# Tuning a nanobody against a YopX domain protein, swap by swap

The target is a YopX protein domain-containing protein from Bacteroidales.

Target sequence: MANPQEASVKDFDLKKEICFDSIIIKLYDVPTKCKCNRNIVGENEKGELIWQIRDVNPSLDSPFTDIVYVDHEKIIAHNWLGADYYINIRTGIMQIVNRDSRLW

Starting nanobody, numbered sequentially rather than by an antibody scheme: QLQLVESGGGLVQAGGSLRLSCTASGRILAMGWFRQGPGKEREFVASIISSSGSTYYADSVKGRFTISRDNAKNTLYLQMNSLKSEDTAVYYCAKLNLIITSGSGLTYVSADVWGKGTRVTVSS

Folding the sequences together gives this model.
């Protein structure tokens, strides 16, 4: 039985969605009184969770604040501290954005 | 092959109501309605994401049109109330392959499979 005092990301307000083919990616708005760096999820067409973003720096309060569609493979996620990550749409696997690759 | 078949179009008086249906041959996460009026480009009307139930509407139809879905029947509906002459159009059901939203608003939508359309004529 789940601890009734634990907040899940689903209890937060939905801030942004990207729906691509059979996957919906949801960004939740984390209230200032809460700490959650895992505020992006991917769901399948039945609404079942297929991935949740990894907390890459648990010692910091750095929730994601935006998601941006890039192409059929990936999105960019932007966190509160200004870092950008590529997120694979199907797996949720993260890769930090290299500033030089954006200039190519 | 995914197929979309619209029905329910017809002639209706201004102020009247009409309900459009669209039956899909398979399961679709996101669907929507578009319309093309005489001499106009095709424009977005409404969309629904089936799993979350999230709906989005063009400003011109908010409060008058309601999109809904029966997942068991793979059927999309558009209830159109308080119809106006400017609602005269061919209405298309579509599979949406990309939807981007922010807050309660739709910022981008793209469709990759279209129905053949159903004509709605609103007379004064």
């Amino acid at each position: 039985m789940a601890n009734p005092q634990e907040a899940s990301v689903k209890d937060f307000d939905l801030k942004k969605e990207i729906c691509f083919d059979s996957i919906i990616i949801k960004l939740y708005d984390v209230p200032t009184k809460c700490k959650c760096n895992r505020n992006i999820v991917g769901e399948n067409e039945k609404g079942e969770l297929i991935w949740q973003i990894r907390d890459v720096n648990p010692s910091l309060d750095s929730p994601f604040t935006d998601i941006v569609y890039v192409d059929h493979e990936k999105i960019i996620a932007h966190n509160w501290l200004g870092a950008d990550y590529y997120i694979n749409i199907r797996t949720g696997i993260m890769q930090i954005v290299n500033r030089d690759s954006r200039l190519w | 092959q995914l197929q979309l078949v619209e029905s329910g179009g017809g002639l209706v008086q201004a102020g009247g109501s009409l309900r459009l249906s669209c039956t899909a041959s398979g399961r679709i996460l996101a669907m929507g309605w578009f319309r093309q009026g005489p001499g106009k480009e095709r424009e977005f009307v409404a969309s629904i994401i089936s799993s979350s139930g999230s709906t989005y509407y063009a400003d011109s139809v908010k409060g008058r049109f309601t999109i809904s879905r029966d997942n068991a029947k793979n059927t999309l509906y558009l209830q159109m109330n308080s119809l106006k002459s400017e609602d005269t159009a061919v209405y298309y059901c579509a599979k949406l392959n990309l939807i981007i939203t922010s807050g309660s608003g739709l910022t981008y939508v793209s469709a990759d499979v279209w129905g053949k359309g159903t004509r709605v004529t609103v007379s004064s």

Every structure here, and every gain, loss or tie, is a computed estimate rather than a measurement.

## 1. S54Y

Does S54Y damage the interface between binder and target?

Result: No, predicted binding holds about steady.

Binder S54 only grazes target E17, and tyrosine adds just a glancing touch on target L14. The position seems too peripheral for the ring to matter, so the parent sequence, our best design so far, keeps serine.

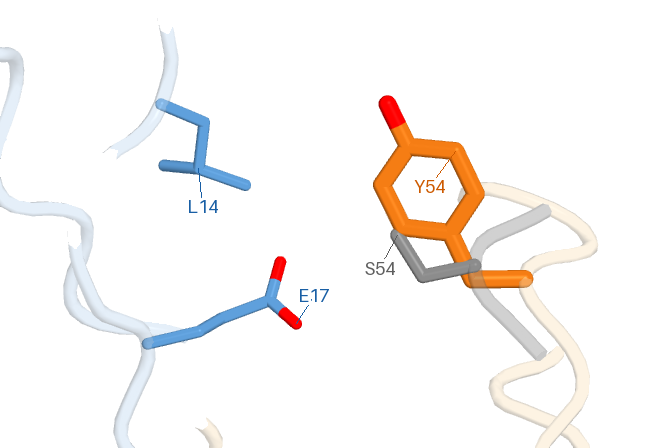
S54Y, with the old side chain in gray, the new one in orange and target L14 and E17 in blue. Here and below, any dashes link polar atoms that lie close in one sampled model; a bond that most other predictions lack is treated as absent in the text.

## 2. L98Y

True or false: L98Y strengthens binding to the target?

Result: False; predicted binding gets much weaker.

Binder L98 nestles against the aromatic target residues F20 and Y69. With tyrosine, the binder cannot be placed reliably. A longer, rigid side chain with a polar tip may not fit there.

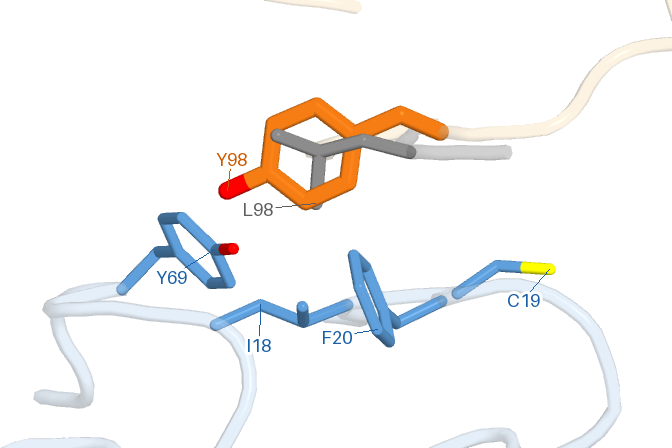
L98Y beside target I18, C19, F20 and Y69.

## 3. L98V

Does L98V tend to improve or spoil binding?

Result: It is predicted to spoil it badly.

This candidate has no trustworthy bound structure to inspect. Valine is hydrophobic like leucine but shorter, so it may fall short of target F20 and Y69.

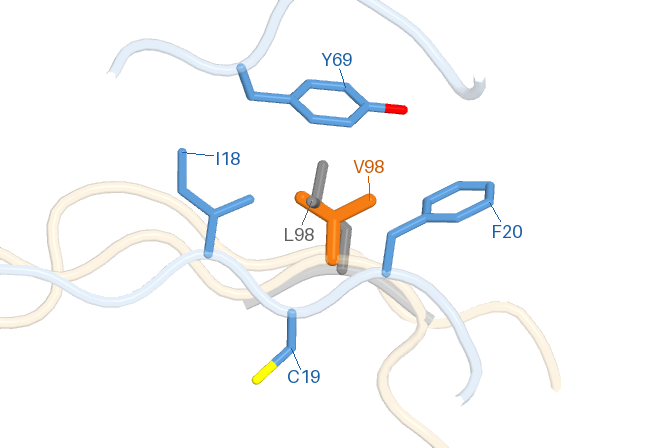
L98V with target I18, C19, F20 and Y69.

## 4. L98N

Is binding lost with L98N?

Result: Yes, modelled binding declines sharply.

Asparagine is close to leucine in size, but its polar amide is probably a poor partner for the rings of target F20 and Y69. How this candidate sits is uncertain.

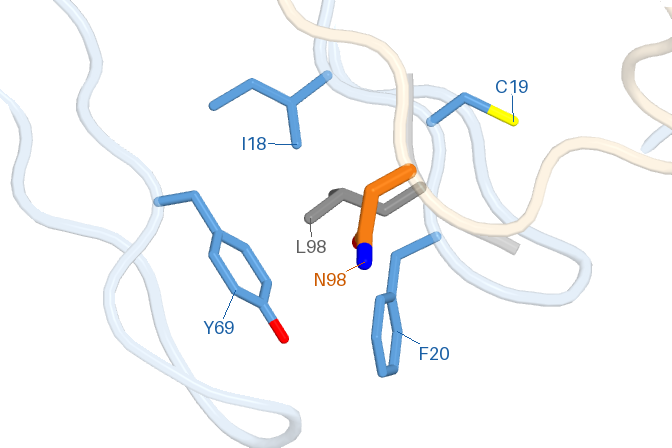
L98N near target I18, C19, F20 and Y69.

## 5. L98W

How does L98W look for binding?

Result: Poor; computed binding deteriorates greatly.

Leucine's fit against target F20 and Y69 gives way to an unreliable placement. Tryptophan offers plenty of hydrophobic surface, but its double ring may be too bulky.

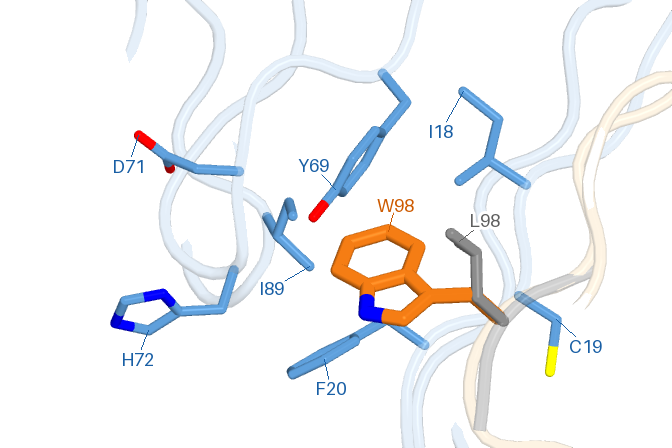
L98W among target residues including F20, Y69, D71, H72 and I89.

## 6. L98I

How would L98I change the interaction with the target?

Result: It would be expected to weaken it.

Isoleucine merely moves leucine's branch toward the backbone. The loss is smaller than with the other swaps here, yet the bound arrangement is still doubtful. Target F20 and Y69 appear to select for shape, and the parent sequence keeps L98.

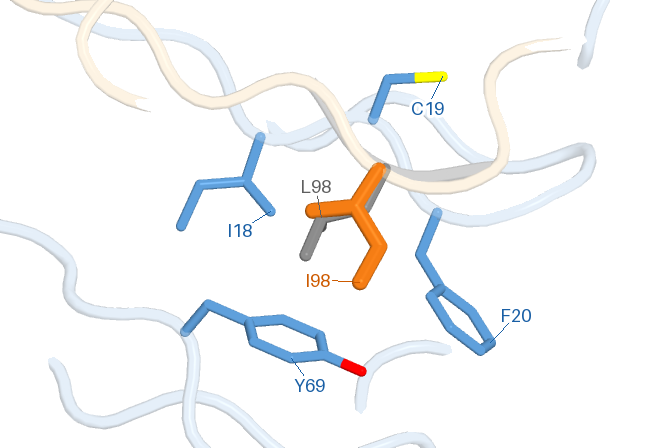
L98I alongside target I18, C19, F20 and Y69.

## 7. S52W

Does S52W harm the interface?

Result: No, binding is predicted to hold.

Binder S52 brushes target E17, while tryptophan brushes target K46 instead. Elsewhere, binder L29 gains contact with target D21, with no clear benefit. Trading one faint touch for another probably buries little surface, and serine stays.

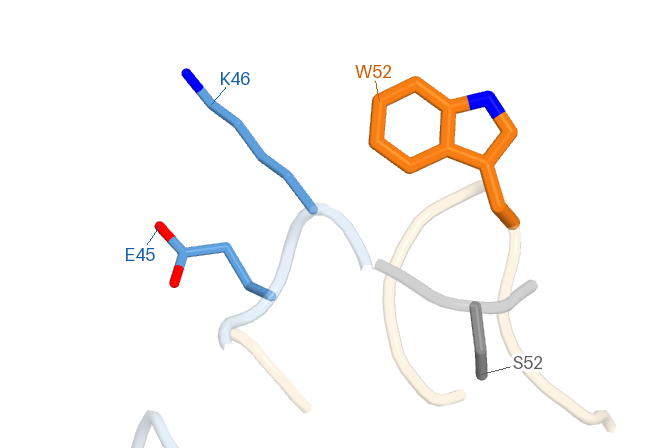
S52W near target E45 and K46, with the old binder laid onto the new pose.

## 8. I100L

True or false: I100L strengthens binding?

Result: False; predicted binding gets weaker.

Binder I100 rests against target I18 and Y69, whereas the leucine version has no dependable placement. I100 lies in a stretch that pairs with a target strand, backbone to backbone. Isoleucine favors that extended shape, which may be part of its advantage.

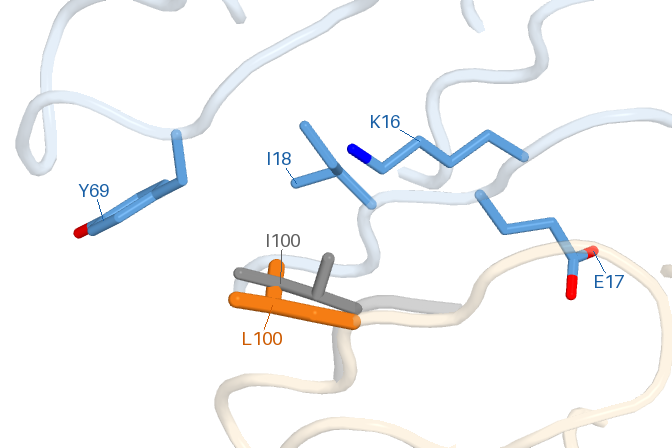
I100L with target K16, E17, I18 and Y69.

## 9. S102W

Is S102W likely to improve binding or spoil it?

Result: It is predicted to improve it.

Binder S102 hardly reaches target K15 and K16. Tryptophan lies against both, and against target D66. A larger side chain can cover the hydrocarbon stems of the lysines, which may outweigh the loss of a hydrogen bond from binder T101 to the backbone of target E17. S102W joins the parent sequence.

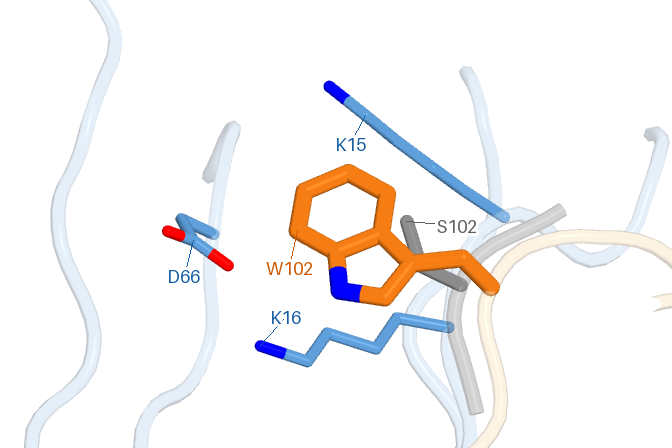
S102W beside target K15, K16 and D66.

## 10. I100V

Is binding lost with I100V?

Result: Yes, computed binding declines.

In the current parent sequence, binder I100 leans on target I18, and valine does too, so the contacts alone don't explain the drop. Valine keeps the branching but is a carbon smaller, and may fill the space less well. I100 stays.

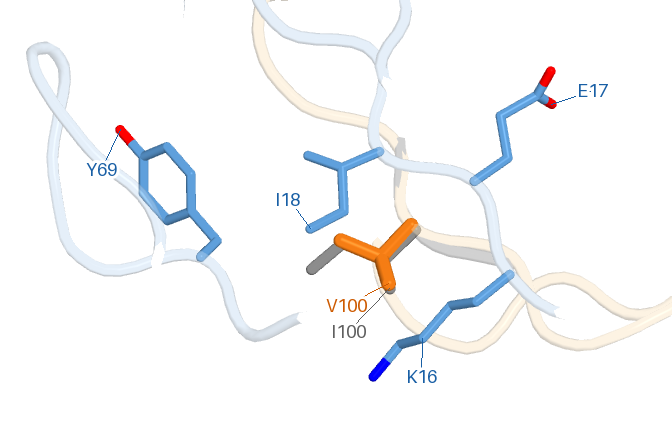
I100V near target K16, E17, I18 and Y69.

## 11. S51I

How does S51I look for binding?

Result: Poor; predicted binding deteriorates steeply.

Binder S51 sits against K46 in a target loop, and isoleucine also reaches target E45. The extra contact does not help, perhaps because a bulky hydrophobic group crowds charged residues that prefer water.

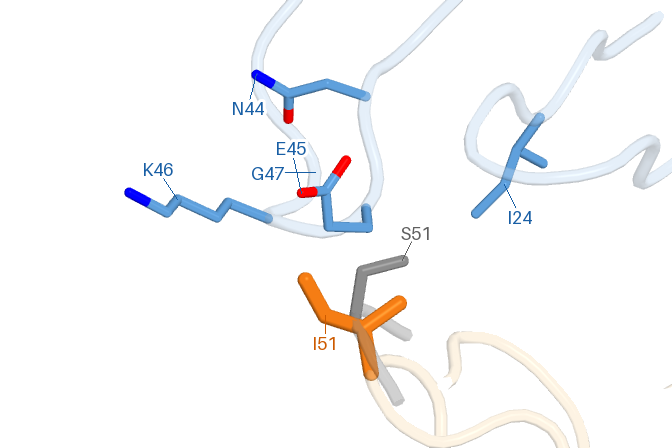
S51I with target I24, N44, E45, K46 and G47.

## 12. S51Y

How would S51Y change the interaction?

Result: It would weaken it, according to the prediction.

Tyrosine likewise adds target E45 to serine's contact with target K46. It costs less than isoleucine, possibly because its hydroxyl suits polar surroundings, but it may still be too large. The parent sequence keeps S51.

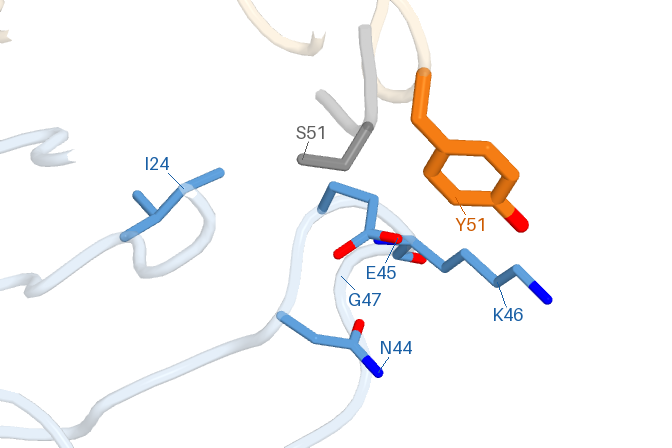
S51Y beside target I24, N44, E45, K46 and G47.

## 13. A30V

Does A30V damage the interface?

Result: No, it is expected to benefit binding.

Binder A30 makes no lasting contact with the target, while valine reaches target C19. Cysteine is fairly hydrophobic, so the added methyl groups plausibly fill a small gap beside it. A30V is carried forward.

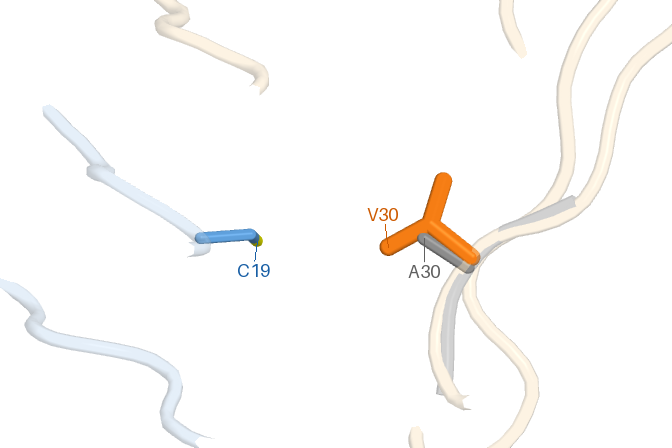
A30V next to target C19.

## 14. T101I

True or false: T101I strengthens binding?

Result: True, modelled binding improves.

Binder T101 shares a backbone hydrogen bond with target E17. Isoleucine preserves it and also settles against that residue. Glutamate has a nonpolar stem beneath its charged tip, which may suit the more hydrophobic side chain. T101I enters the parent sequence.

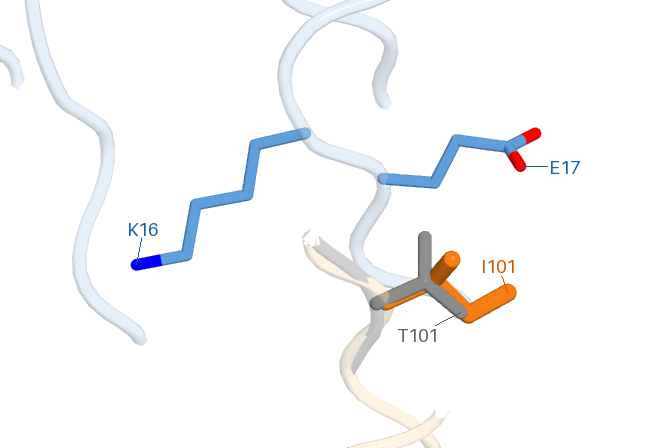
T101I with target K16 and E17.

## 15. L98W

In the updated parent sequence, does L98W tend to improve or spoil binding?

Result: It is again predicted to spoil it severely.

Binder L98 still lies against target F20 and Y69, and tryptophan again leaves the binder's placement uncertain. Gains elsewhere apparently do not make this spot more forgiving.

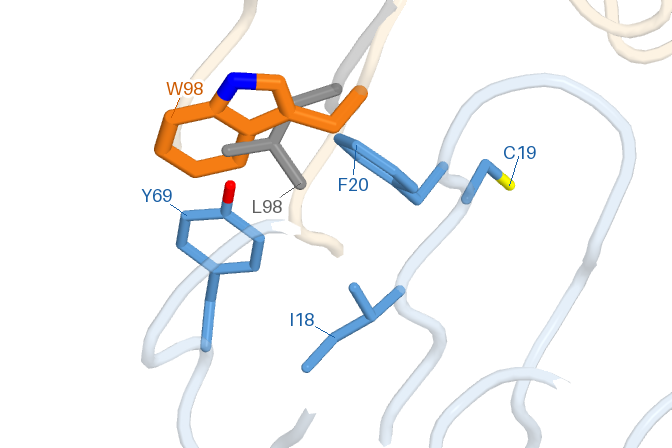
L98W near target I18, C19, F20 and Y69.

## 16. W102E

Is binding lost with W102E?

Result: No, predicted binding improves.

In this parent sequence, binder W102 contacts target K16 and D66. Glutamate keeps only K16. Both side chains reach farther than the original serine, and glutamate's negative charge may also complement the lysine, although no salt bridge is seen. E102 replaces tryptophan in the parent sequence.

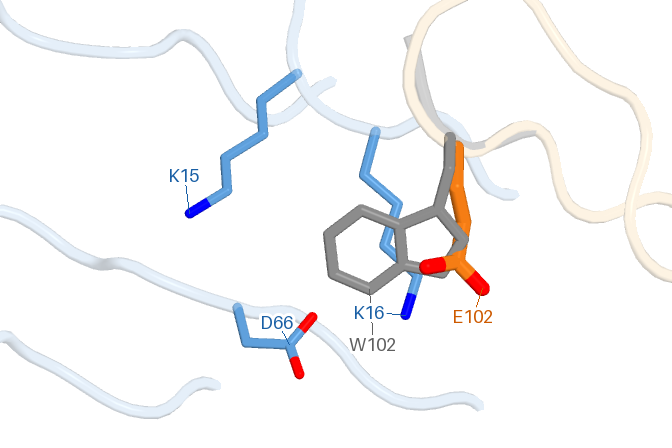
W102E alongside target K15, K16 and D66.

## 17. S51L

How does S51L look for binding?

Result: Poor; computed binding falls a long way.

Like isoleucine and tyrosine, leucine touches target E45 as well as serine's partner, K46. Differently shaped side chains all lose here, which suggests that bulk beside this charged loop is the problem.

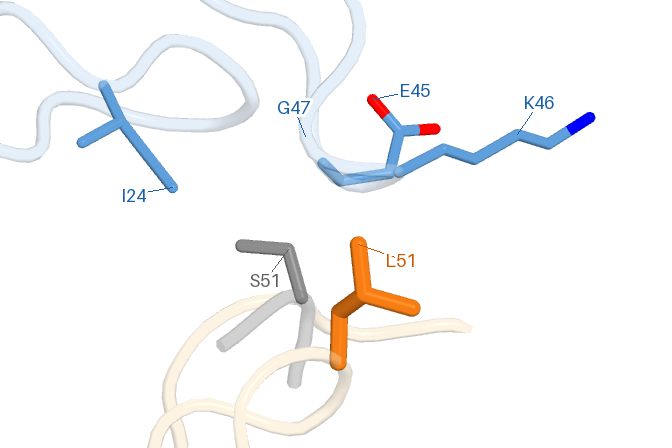
S51L with target I24, E45, K46 and G47.

## 18. I99W

How would I99W change the interaction with the target?

Result: It would be expected to weaken it greatly.

Binder I99 presses against target C19 and shares a backbone hydrogen bond with it. Tryptophan keeps both interactions, so the contacts leave the loss unexplained. Its large ring may strain the fit, and isoleucine stays.

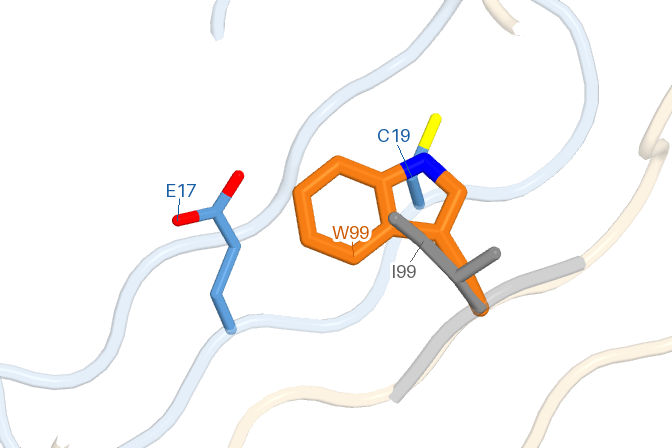
I99W beside target E17 and C19.

## The final design

The best design carries A30V+T101I+S102E, with position 102 reached by way of tryptophan. Its interface is modelled with confidence, and it is predicted to bind far better than the starting nanobody.

Final sequence: QLQLVESGGGLVQAGGSLRLSCTASGRILVMGWFRQGPGKEREFVASIISSSGSTYYADSVKGRFTISRDNAKNTLYLQMNSLKSEDTAVYYCAKLNLIIIEGSGLTYVSADVWGKGTRVTVSS

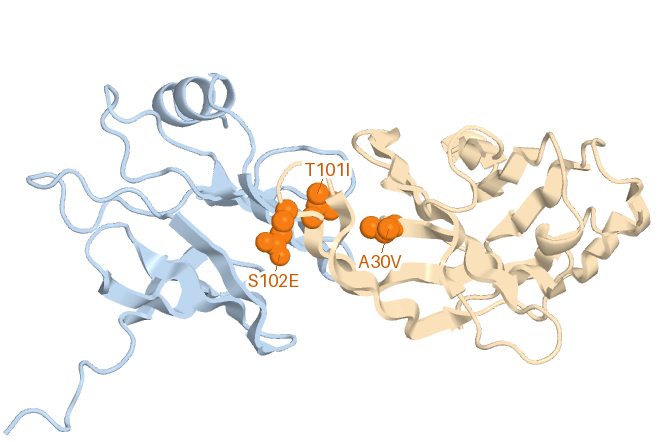
The final complex, with the target in pale blue, the binder in pale orange and side chains that differ from the start as orange spheres.

## What this target wants from a binder

The predictions favor an extended binder segment running along a target strand and into the adjoining loop. Binder N97, I99, I101 and G103 make backbone hydrogen bonds with target D21, C19, E17 and K15, respectively. Target D21 also forms a salt bridge with binder K95 and lies near the like-charged binder D112, while binder L29 covers target D21, S22, I24 and E45. No candidate tests K95, D112 or L29.

Along the paired segment, the favored side chains are hydrophobic and closely fitted: leucine at binder position 98 against target F20 and Y69, and isoleucines at 99, 100 and 101 against target C19, I18 and E17. Valine at binder position 30 adds contact with target C19. Binder position 102 does better with a side chain long enough to engage target K16, and glutamate is the best of those tried.

The predictions argue against replacing binder L98 or I100, even with close relatives, and against tryptophan at 99. They also favor keeping binder S51 small and polar beside target E45 and K46. Aromatic rings at binder positions 52 and 54 bring no clear predicted gain.